The target is a response regulator receiver protein from Fulvivirga imtechensis. The binding site runs from a stretch rich in acidic residues, across neighbouring loops, to a patch of hydrophobic side chains.

Target sequence: MVTCLLVDDDPDDHEIFEIALHDLDEGHSCHVVSTGLDAISLLEEERSFTPEFIFIDVNMPYISGFDCLRQVKKIQRLDTVPVIMYSTSAAQKDISEARHLGASHYFVKPIRMSLLSETLARLLHKESLPFVIP

Starting design, an 84-residue helical minibinder: EEESEEEEEERERIEKIVDELRQKVRKLVWRREEGGDEGYEDLDEEFKYLKKELKNLKNYVKNLEGFEELYEEVEELLEVLEEV

Structure prediction before any mutation:
């Protein structure tokens, strides 16, 4: 059983991610926040909350996913938690920025639900995956 | 080899459009997969519109030297819609 944090402002993507995670049928859970500011506030204020994986959308209001990533990487208790950028963008500029800021992977939002579920299973089982997950 | 400011601005503009269309394709495919046959009439108009947008973008990007990766992304998205 794994607890994920999803930082994404799109409620449809919340539902897609939760359904895909549930389809693994392994009892995993996801805590969802709609902004990077809410994510940082949660992680700093709820010190007992330690997700095993953090997924951050690149394009969000207020602060960007990259700003959120930068702040999350400053939280020492989360040093070993993989932070994964989760984006529709395949732009090399965004991929390079994520790598520079210390993301564990850059996961391009798959088109098919089945591919999302399959990839999440591999990530949560800690299988070796390339930095860019197309 | 080195892009002009004008080319970089154009690349960023097209990348943002592709990102938005990719998201629309993803959501439409998800709705089709969740809904089975129900609601096809509403989805059909959205599929038509999105296919039209992708075809127009494909033709536009085809004429841009150095944008081959973006052309391939647009083509992939269009192929997905034709399968669904």
């Amino acid at each position: 059983m794994v607890t994920c944090l999803l930082v994404d402002d799109d409620p449809d993507d919340h539902e897609i991610f939760e359904i895909a995670l549930h389809d693994l049928d392994e009892g995993h859970s996801c805590h969802v926040v709609s902004t990077g500011l809410d994510a940082i506030s949660l992680l700093e204020e709820e010190r007992s909350f330690t997700p095993e994986f953090i997924f951050i959308d690149v394009n969000m209001p207020y602060i960007s996913g990259f700003d959120c990533l930068r702040q999350v990487k400053k939280i020492q208790r989360l040093d070993t938690v993989p932070v994964i950028m989760y984006s529709t963008s395949a732009a090399q500029k965004d991929i390079s920025e994520a790598r520079h800021l210390g993301a564990s992977h850059y996961f391009v939002k798959p088109i098919r639900m089945s591919l999302l579920s399959e990839t999440l299973a591999r990530l949560l089982h800690k299988e070796s995956l390339p930095f860019v997950i197309p | 080899e080195e892009e002009s400011e004008e080319e970089e601005e154009e690349r960023e503009r097209i990348e943002k459009i592709v990102d938005e269309l990719r998201q629309k394709v993803r959501k439409l495919v998800w709705r089709r997969e969740e809904g089975g046959d129900e609601g096809y009439e509403d989805l059909d108009e959205e599929f038509k519109y999105l296919k039209k947008e992708l075809k127009n973008l494909k033709n536009y990007v085809k004429n841009l030297e150095g944008f081959e990766e973006l052309y391939e992304e647009v083509e992939e998205l269009l192929e997905v819609l034709e399968e669904v």

All structures and binding effects here are model predictions, not experimental findings. Each step changes binder residues in the baseline, the best design so far, and the contact partners named belong to the target.

The first step puts histidine in place of Glu12 and glutamate in place of Lys27. Glu12 forms a salt bridge with the target's Lys93, and Lys27 with its Asp10 and Asp12. It would seem that these swaps leave predicted affinity lower. The model cannot place the variant reliably. Both swaps remove favourable charge pairing, and Glu27 would face acids, so either could be responsible.

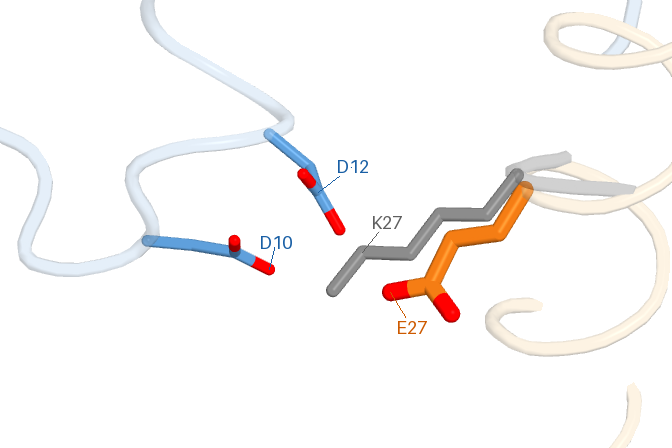
Glutamate in place of Lys27 near Asp10 and Asp12, with the old side chain gray, the new one orange and target residues blue. Dashes in these pictures mark polar contacts in a single prediction; the description keeps to bonds found in a majority of the models.

Next come threonine in place of Arg22, which rests on Thr88 and Ile111, and leucine in place of Arg26. Arg26 pairs with Asp13, hydrogen-bonds to the Pro110 backbone and lies along Lys109 to Ile111, despite the lysine's like charge. In this variant, the modelled bond with the target is weaker than in the baseline. No dependable binding position emerges, perhaps because the shorter side chains lack arginine's reach and charge.

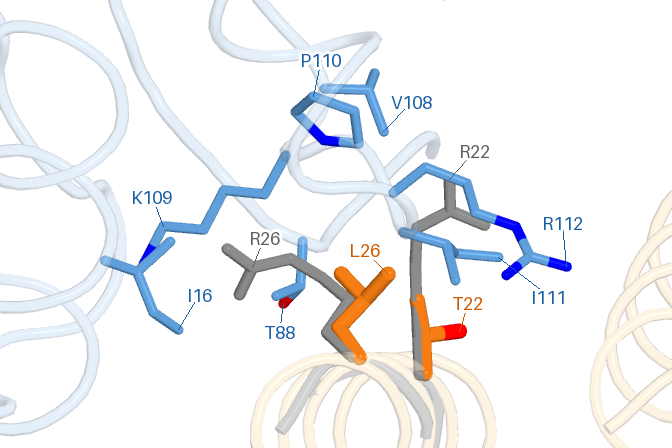
Leucine in place of Arg26 and threonine in place of Arg22, laid onto the earlier pose near target Thr88 and Val108 to Arg112.

Now alanine goes in place of Asp19, which sits against Ser89. What this does, basically, is boost predicted binding, and Ala19 joins the baseline. It touches both Thr88 and Ser89, while binder Glu15 now reaches Ala91 and binder Arg22 reaches Val108. A small, uncharged side chain probably lets the first helix settle closer.

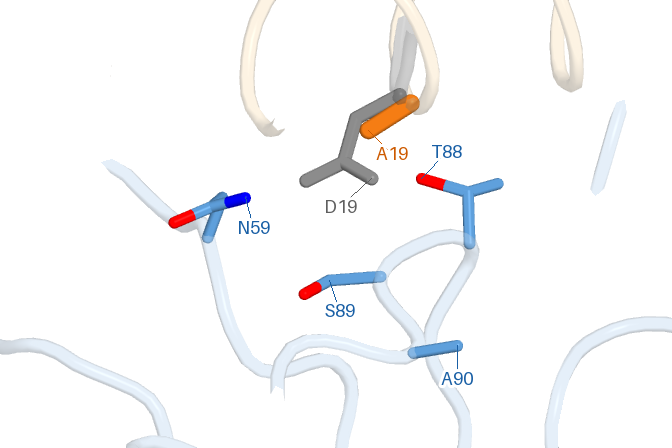
Alanine in place of Asp19, near target Thr88, Ser89 and Ala90.

Threonine in place of Ser4 changes a loop residue with no lasting target contact. The swap appears to leave computed affinity about where it was. Threonine stays clear of the target too, and the baseline keeps serine.

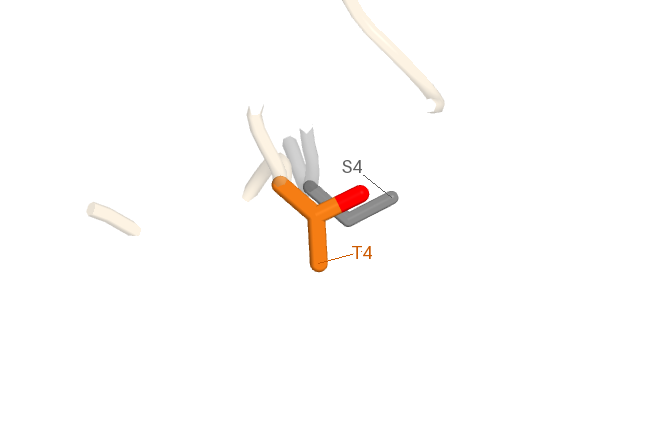
Threonine in place of Ser4, with no target residue close enough to draw.

Lysine then goes in place of Trp30, which covers Ile16, Ile111, Arg112, Met113 and Leu116 and hydrogen-bonds to the Ile111 backbone. The predicted bond with the target is weaker than in the baseline. Lysine touches Ile16 and pairs with the target's Glu15, but that salt bridge apparently cannot make up for a broad ring on a greasy patch.

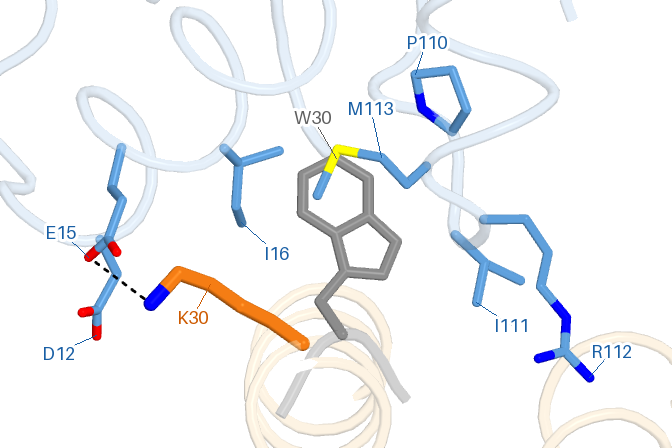
Lysine in place of Trp30, near target Glu15, Ile16 and Pro110 to Met113.

The following step puts asparagine in place of the binder's Glu15, which contacts Ala91, and arginine in place of Glu73, which grazes Thr88 and Ala90 from the third helix. Together they boost modelled binding, and both are kept. Asn15 still meets Ala91, while Arg73 lies against Ala90 and hydrogen-bonds to its backbone. That bond may help, as may shedding negative charge, but the swaps' shares cannot be separated.

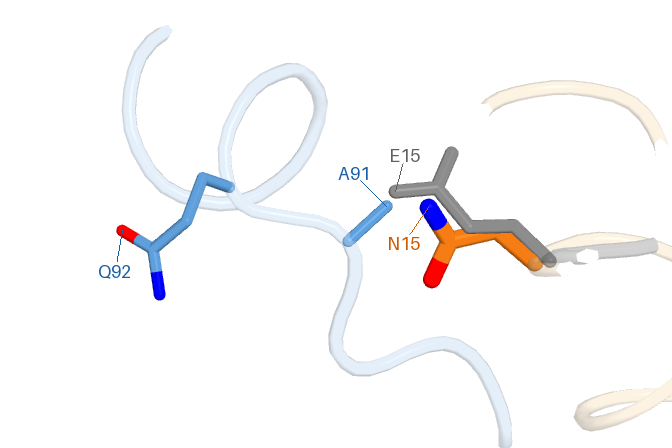
Asparagine in place of binder Glu15, near target Ala91 and Gln92.

Next are glutamine in place of Arg22 and isoleucine in place of Arg26. Arg22 now spans Thr88, Val108 and Ile111 and bonds to the Lys109 backbone, while Arg26 holds Asp13 and the loop around Pro110. It would seem that this leaves predicted affinity far lower. Gln22 keeps the backbone bond and Ile111 but loses Thr88 and Val108. Ile26 touches Ile16 and Ile111, which suggests that hydrophobic contact alone is a poor substitute for arginine's polar links.

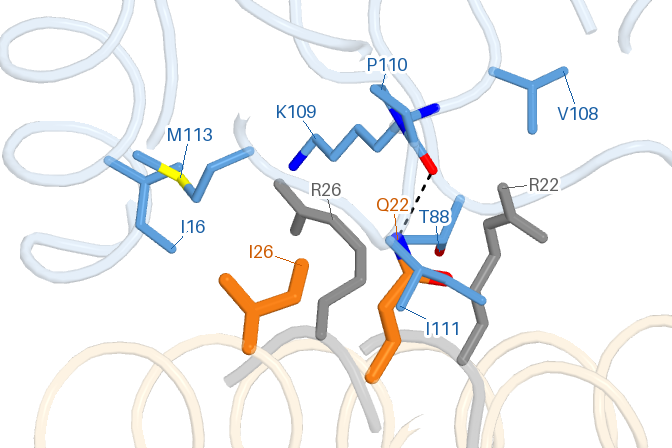
Isoleucine in place of Arg26 and glutamine in place of Arg22, near target Ile16, Thr88 and Val108 to Ile111.

Three swaps follow: leucine in place of Val25, phenylalanine in place of Trp30 and lysine in place of Glu34. Val25 only brushes Ile111, Trp30 now rests on Glu15, Ile16 and Met113, and Glu34 sits near the like-charged Glu15. The computed bond is stronger than in the baseline, so all three carry forward. Leu25 settles on Ile111, Phe30 adds Ile19 to the ring's contacts, and Lys34 turns repulsion into a salt bridge. Any of these could contribute, although binder Ala19 loses a backbone hydrogen bond to Thr88.

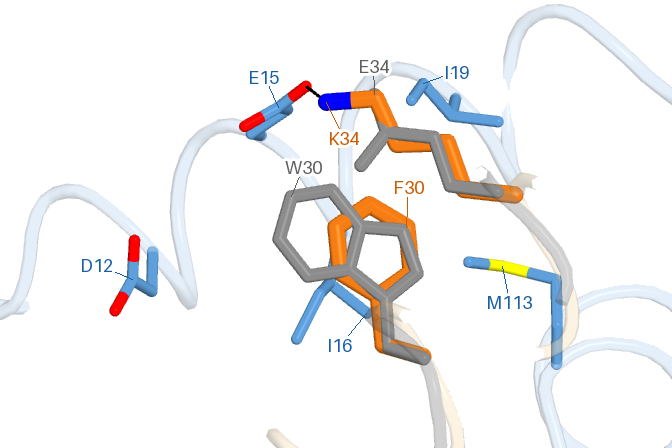
Phenylalanine in place of Trp30 and lysine in place of Glu34, near target Glu15, Ile16, Ile19 and Met113.

Another step puts aspartate in place of Gln23, isoleucine in place of Arg26 and glutamate in place of Phe30. Gln23 hydrogen-bonds to Asp10 and Asp13, Arg26 also grips Asp13, and Phe30 covers the hydrophobic patch. What this does is sharply reduce predicted binding. The binder takes a different position, where none of the new residues holds a contact. Adding acids opposite an acidic surface while removing two anchors is a likely cause.

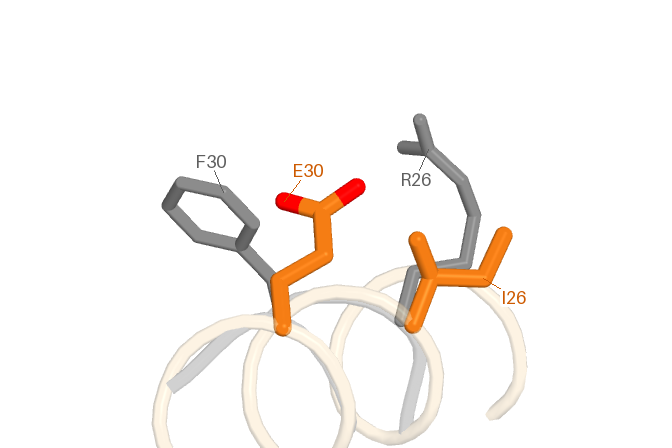
Isoleucine in place of Arg26 and glutamate in place of Phe30, with the old binder laid onto the new pose and no target residue near enough to draw.

Glutamine in place of Glu7 alters a first-helix residue away from the interface. Modelled affinity seems to stay roughly where it was. Glutamine finds no partner either, and the baseline stands.

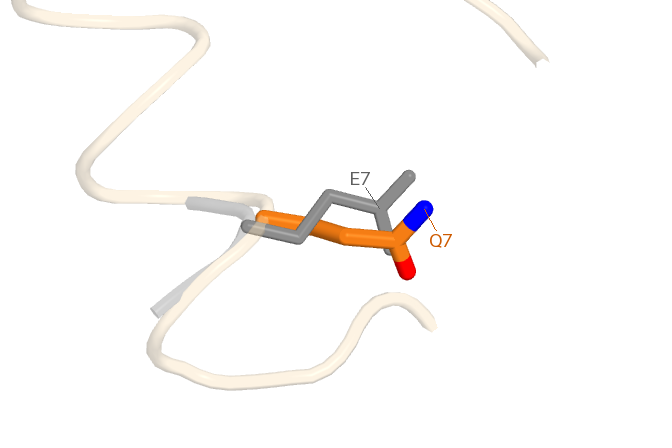
Glutamine in place of Glu7, with no target residue in drawing range.

Then come aspartate in place of Asn15, beside Ala91, and alanine in place of Leu25, against Ile111. The predicted bond is about as strong as in the baseline, which stays unchanged. Asp15 keeps its contact, while Ala25 hardly reaches Ile111. Unless the effects cancel, neither asparagine's neutrality nor leucine's bulk matters much.

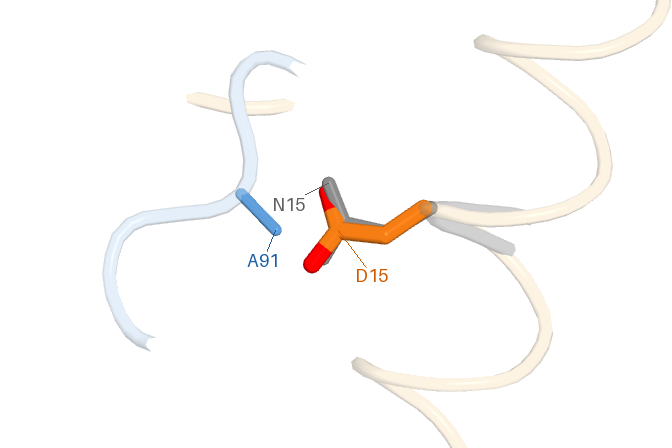
Aspartate in place of Asn15, near target Ala91.

The next step revisits those positions, with proline in place of Asn15 and tyrosine in place of Leu25, and adds lysine in place of Arg73, the partner of Ala90. These swaps greatly reduce computed binding. With no trustworthy pose, contacts offer no explanation, though proline tends to disrupt helices and tyrosine may be too bulky.

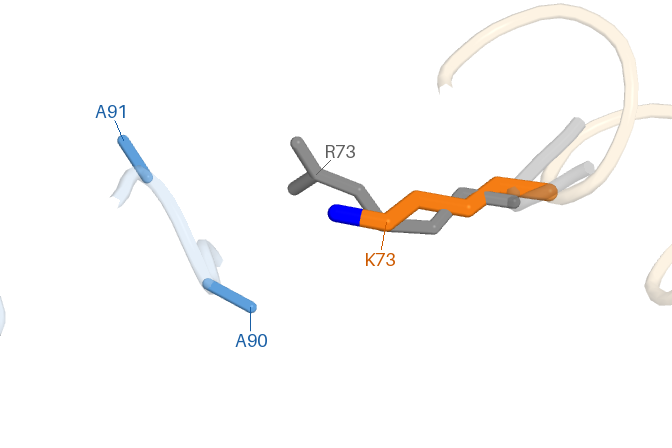
Lysine in place of Arg73, near target Ala90 and Ala91.

Now leucine goes in place of Ala19, which nestles against Thr88 and Ser89, and glutamine in place of Lys27, the partner of Asp10 and Asp12. It would seem that predicted affinity ends up much lower. Gln27 trades the salt bridges for a hydrogen bond to Asp12, and Leu19 touches only Ser89. Binder Asn15 loses Ala91, and binder Arg22 loses Thr88 and Val108, as if leucine were propping the helix away.

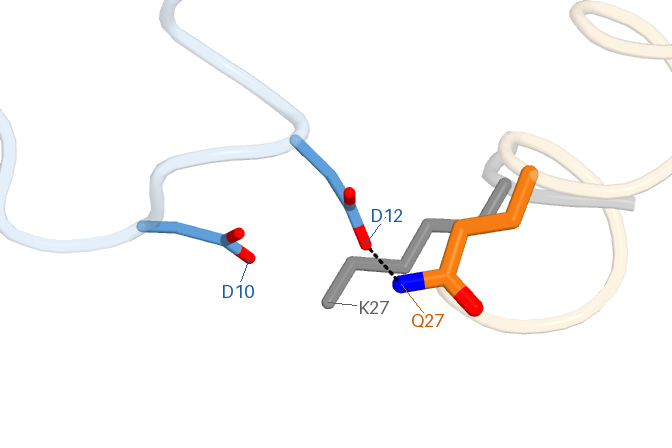
Glutamine in place of Lys27, near target Asp10 and Asp12.

Phenylalanine in place of Ala19, at the same spot by Thr88 and Ser89, comes with aspartate in place of Glu69 and lysine in place of Leu77, which skim Gln92 and Ile111 respectively. The modelled bond is far weaker than in the baseline. Asp69 and Lys77 hold no contacts, and Phe19 keeps only Ser89. Binder Asn15 and Arg22 lose the same partners as with leucine, pointing to crowding at position 19, though neither bulky swap is tested alone.

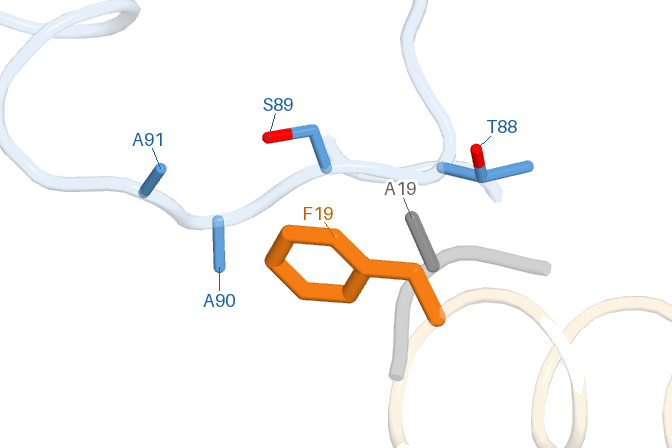
Phenylalanine in place of Ala19, near target Thr88 to Ala91.

Next are tryptophan in place of Glu33, glutamate in place of Lys55 and tyrosine in place of Glu69. Glu33 pairs with Arg112 and bonds to the Met113 backbone, Lys55 has no steady partner, and Glu69 skims Gln92. What the trio does is boost predicted binding, and it enters the baseline. Trp33 lies on Ile19, and Glu55 stays off the target. Tyr69 rests against Gln92 and takes over the Ala90 backbone bond from binder Arg73. The new aromatic contacts plausibly outweigh the lost polar ones.

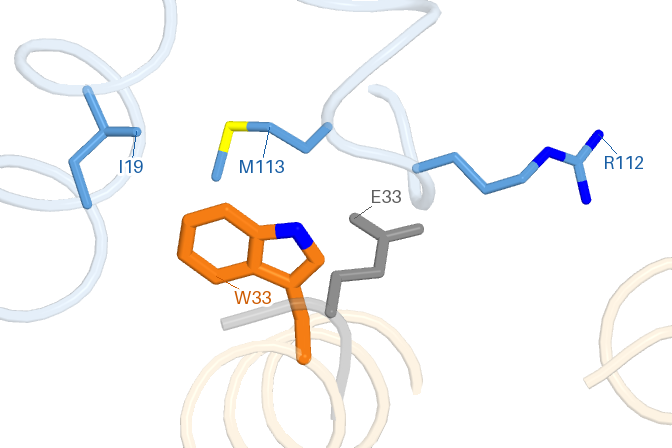
Tryptophan in place of Glu33, near target Ile19, Arg112 and Met113.

Phenylalanine then goes in place of Arg26, still holding Asp13 and Pro110, and glutamine in place of Arg73, now only grazing Ala90. Computed affinity appears far lower. Phe26 touches Ile16, Pro110 and Ile111 but cannot make arginine's polar bonds. Elsewhere on the binder, Gln23 loses Asp13, Ala19 loses Thr88 and Arg22 loses Ile111. Gln73 grazes Ala90 as before, so position 26 is the likelier cause.

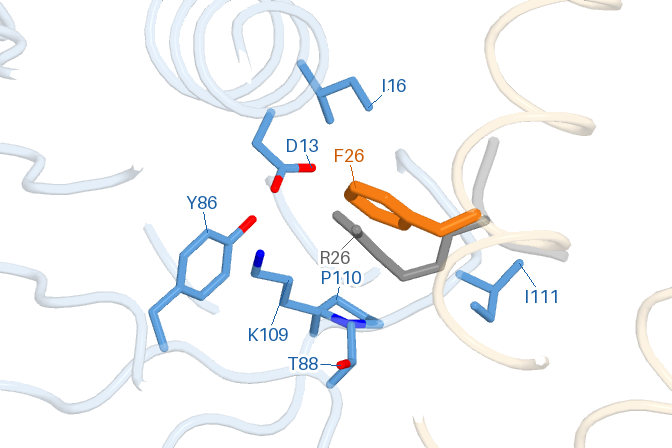
Phenylalanine in place of Arg26, near target Asp13, Ile16 and Lys109 to Ile111.

The best design overall is the baseline that gained Trp33, Glu55 and Tyr69. It is predicted to bind far better than the start, with a confidently modelled interface.

Final sequence: EEESEEEEEERERINKIVAELRQKLRKLVFRRWKGGDEGYEDLDEEFKYLKKELENLKNYVKNLEGFEYLYERVEELLEVLEEV

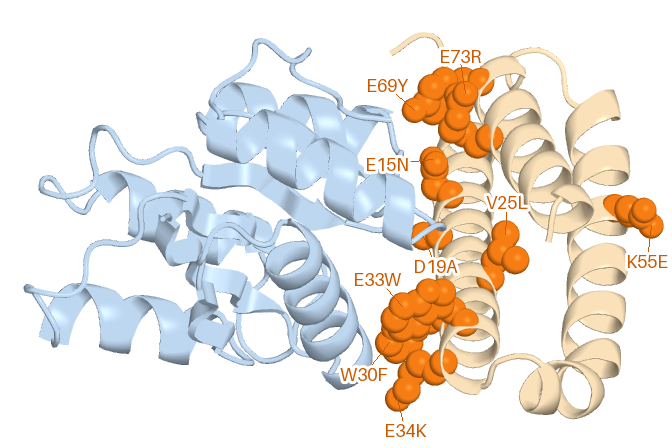
The whole final complex, with the target pale blue, the binder pale orange and side chains that differ from the start as orange spheres.

For this target, the predictions favor a first helix that meets the acidic stretch with positive or hydrogen-bonding side chains: binder Gln23, Arg26, Lys27 and Lys34 facing Asp10, Asp12, Asp13 and Glu15. Every variant lacking binder Arg26 fares worse, though always alongside other swaps. Binder Arg22 supplies reach along Thr88 and Val108, while binder Glu12 and Glu83 pair with the target's Lys93 and Arg112.

The models also favor a small residue at binder position 19, aromatic rings at 30 and 33 over the target's Ile16, Ile19 and Met113, and a hydrogen-bond donor from 69 or 73 to its Ala90 backbone. They argue against bulk at 19, hydrophobic replacements at 26, charge at 30 and acids facing the target's aspartates.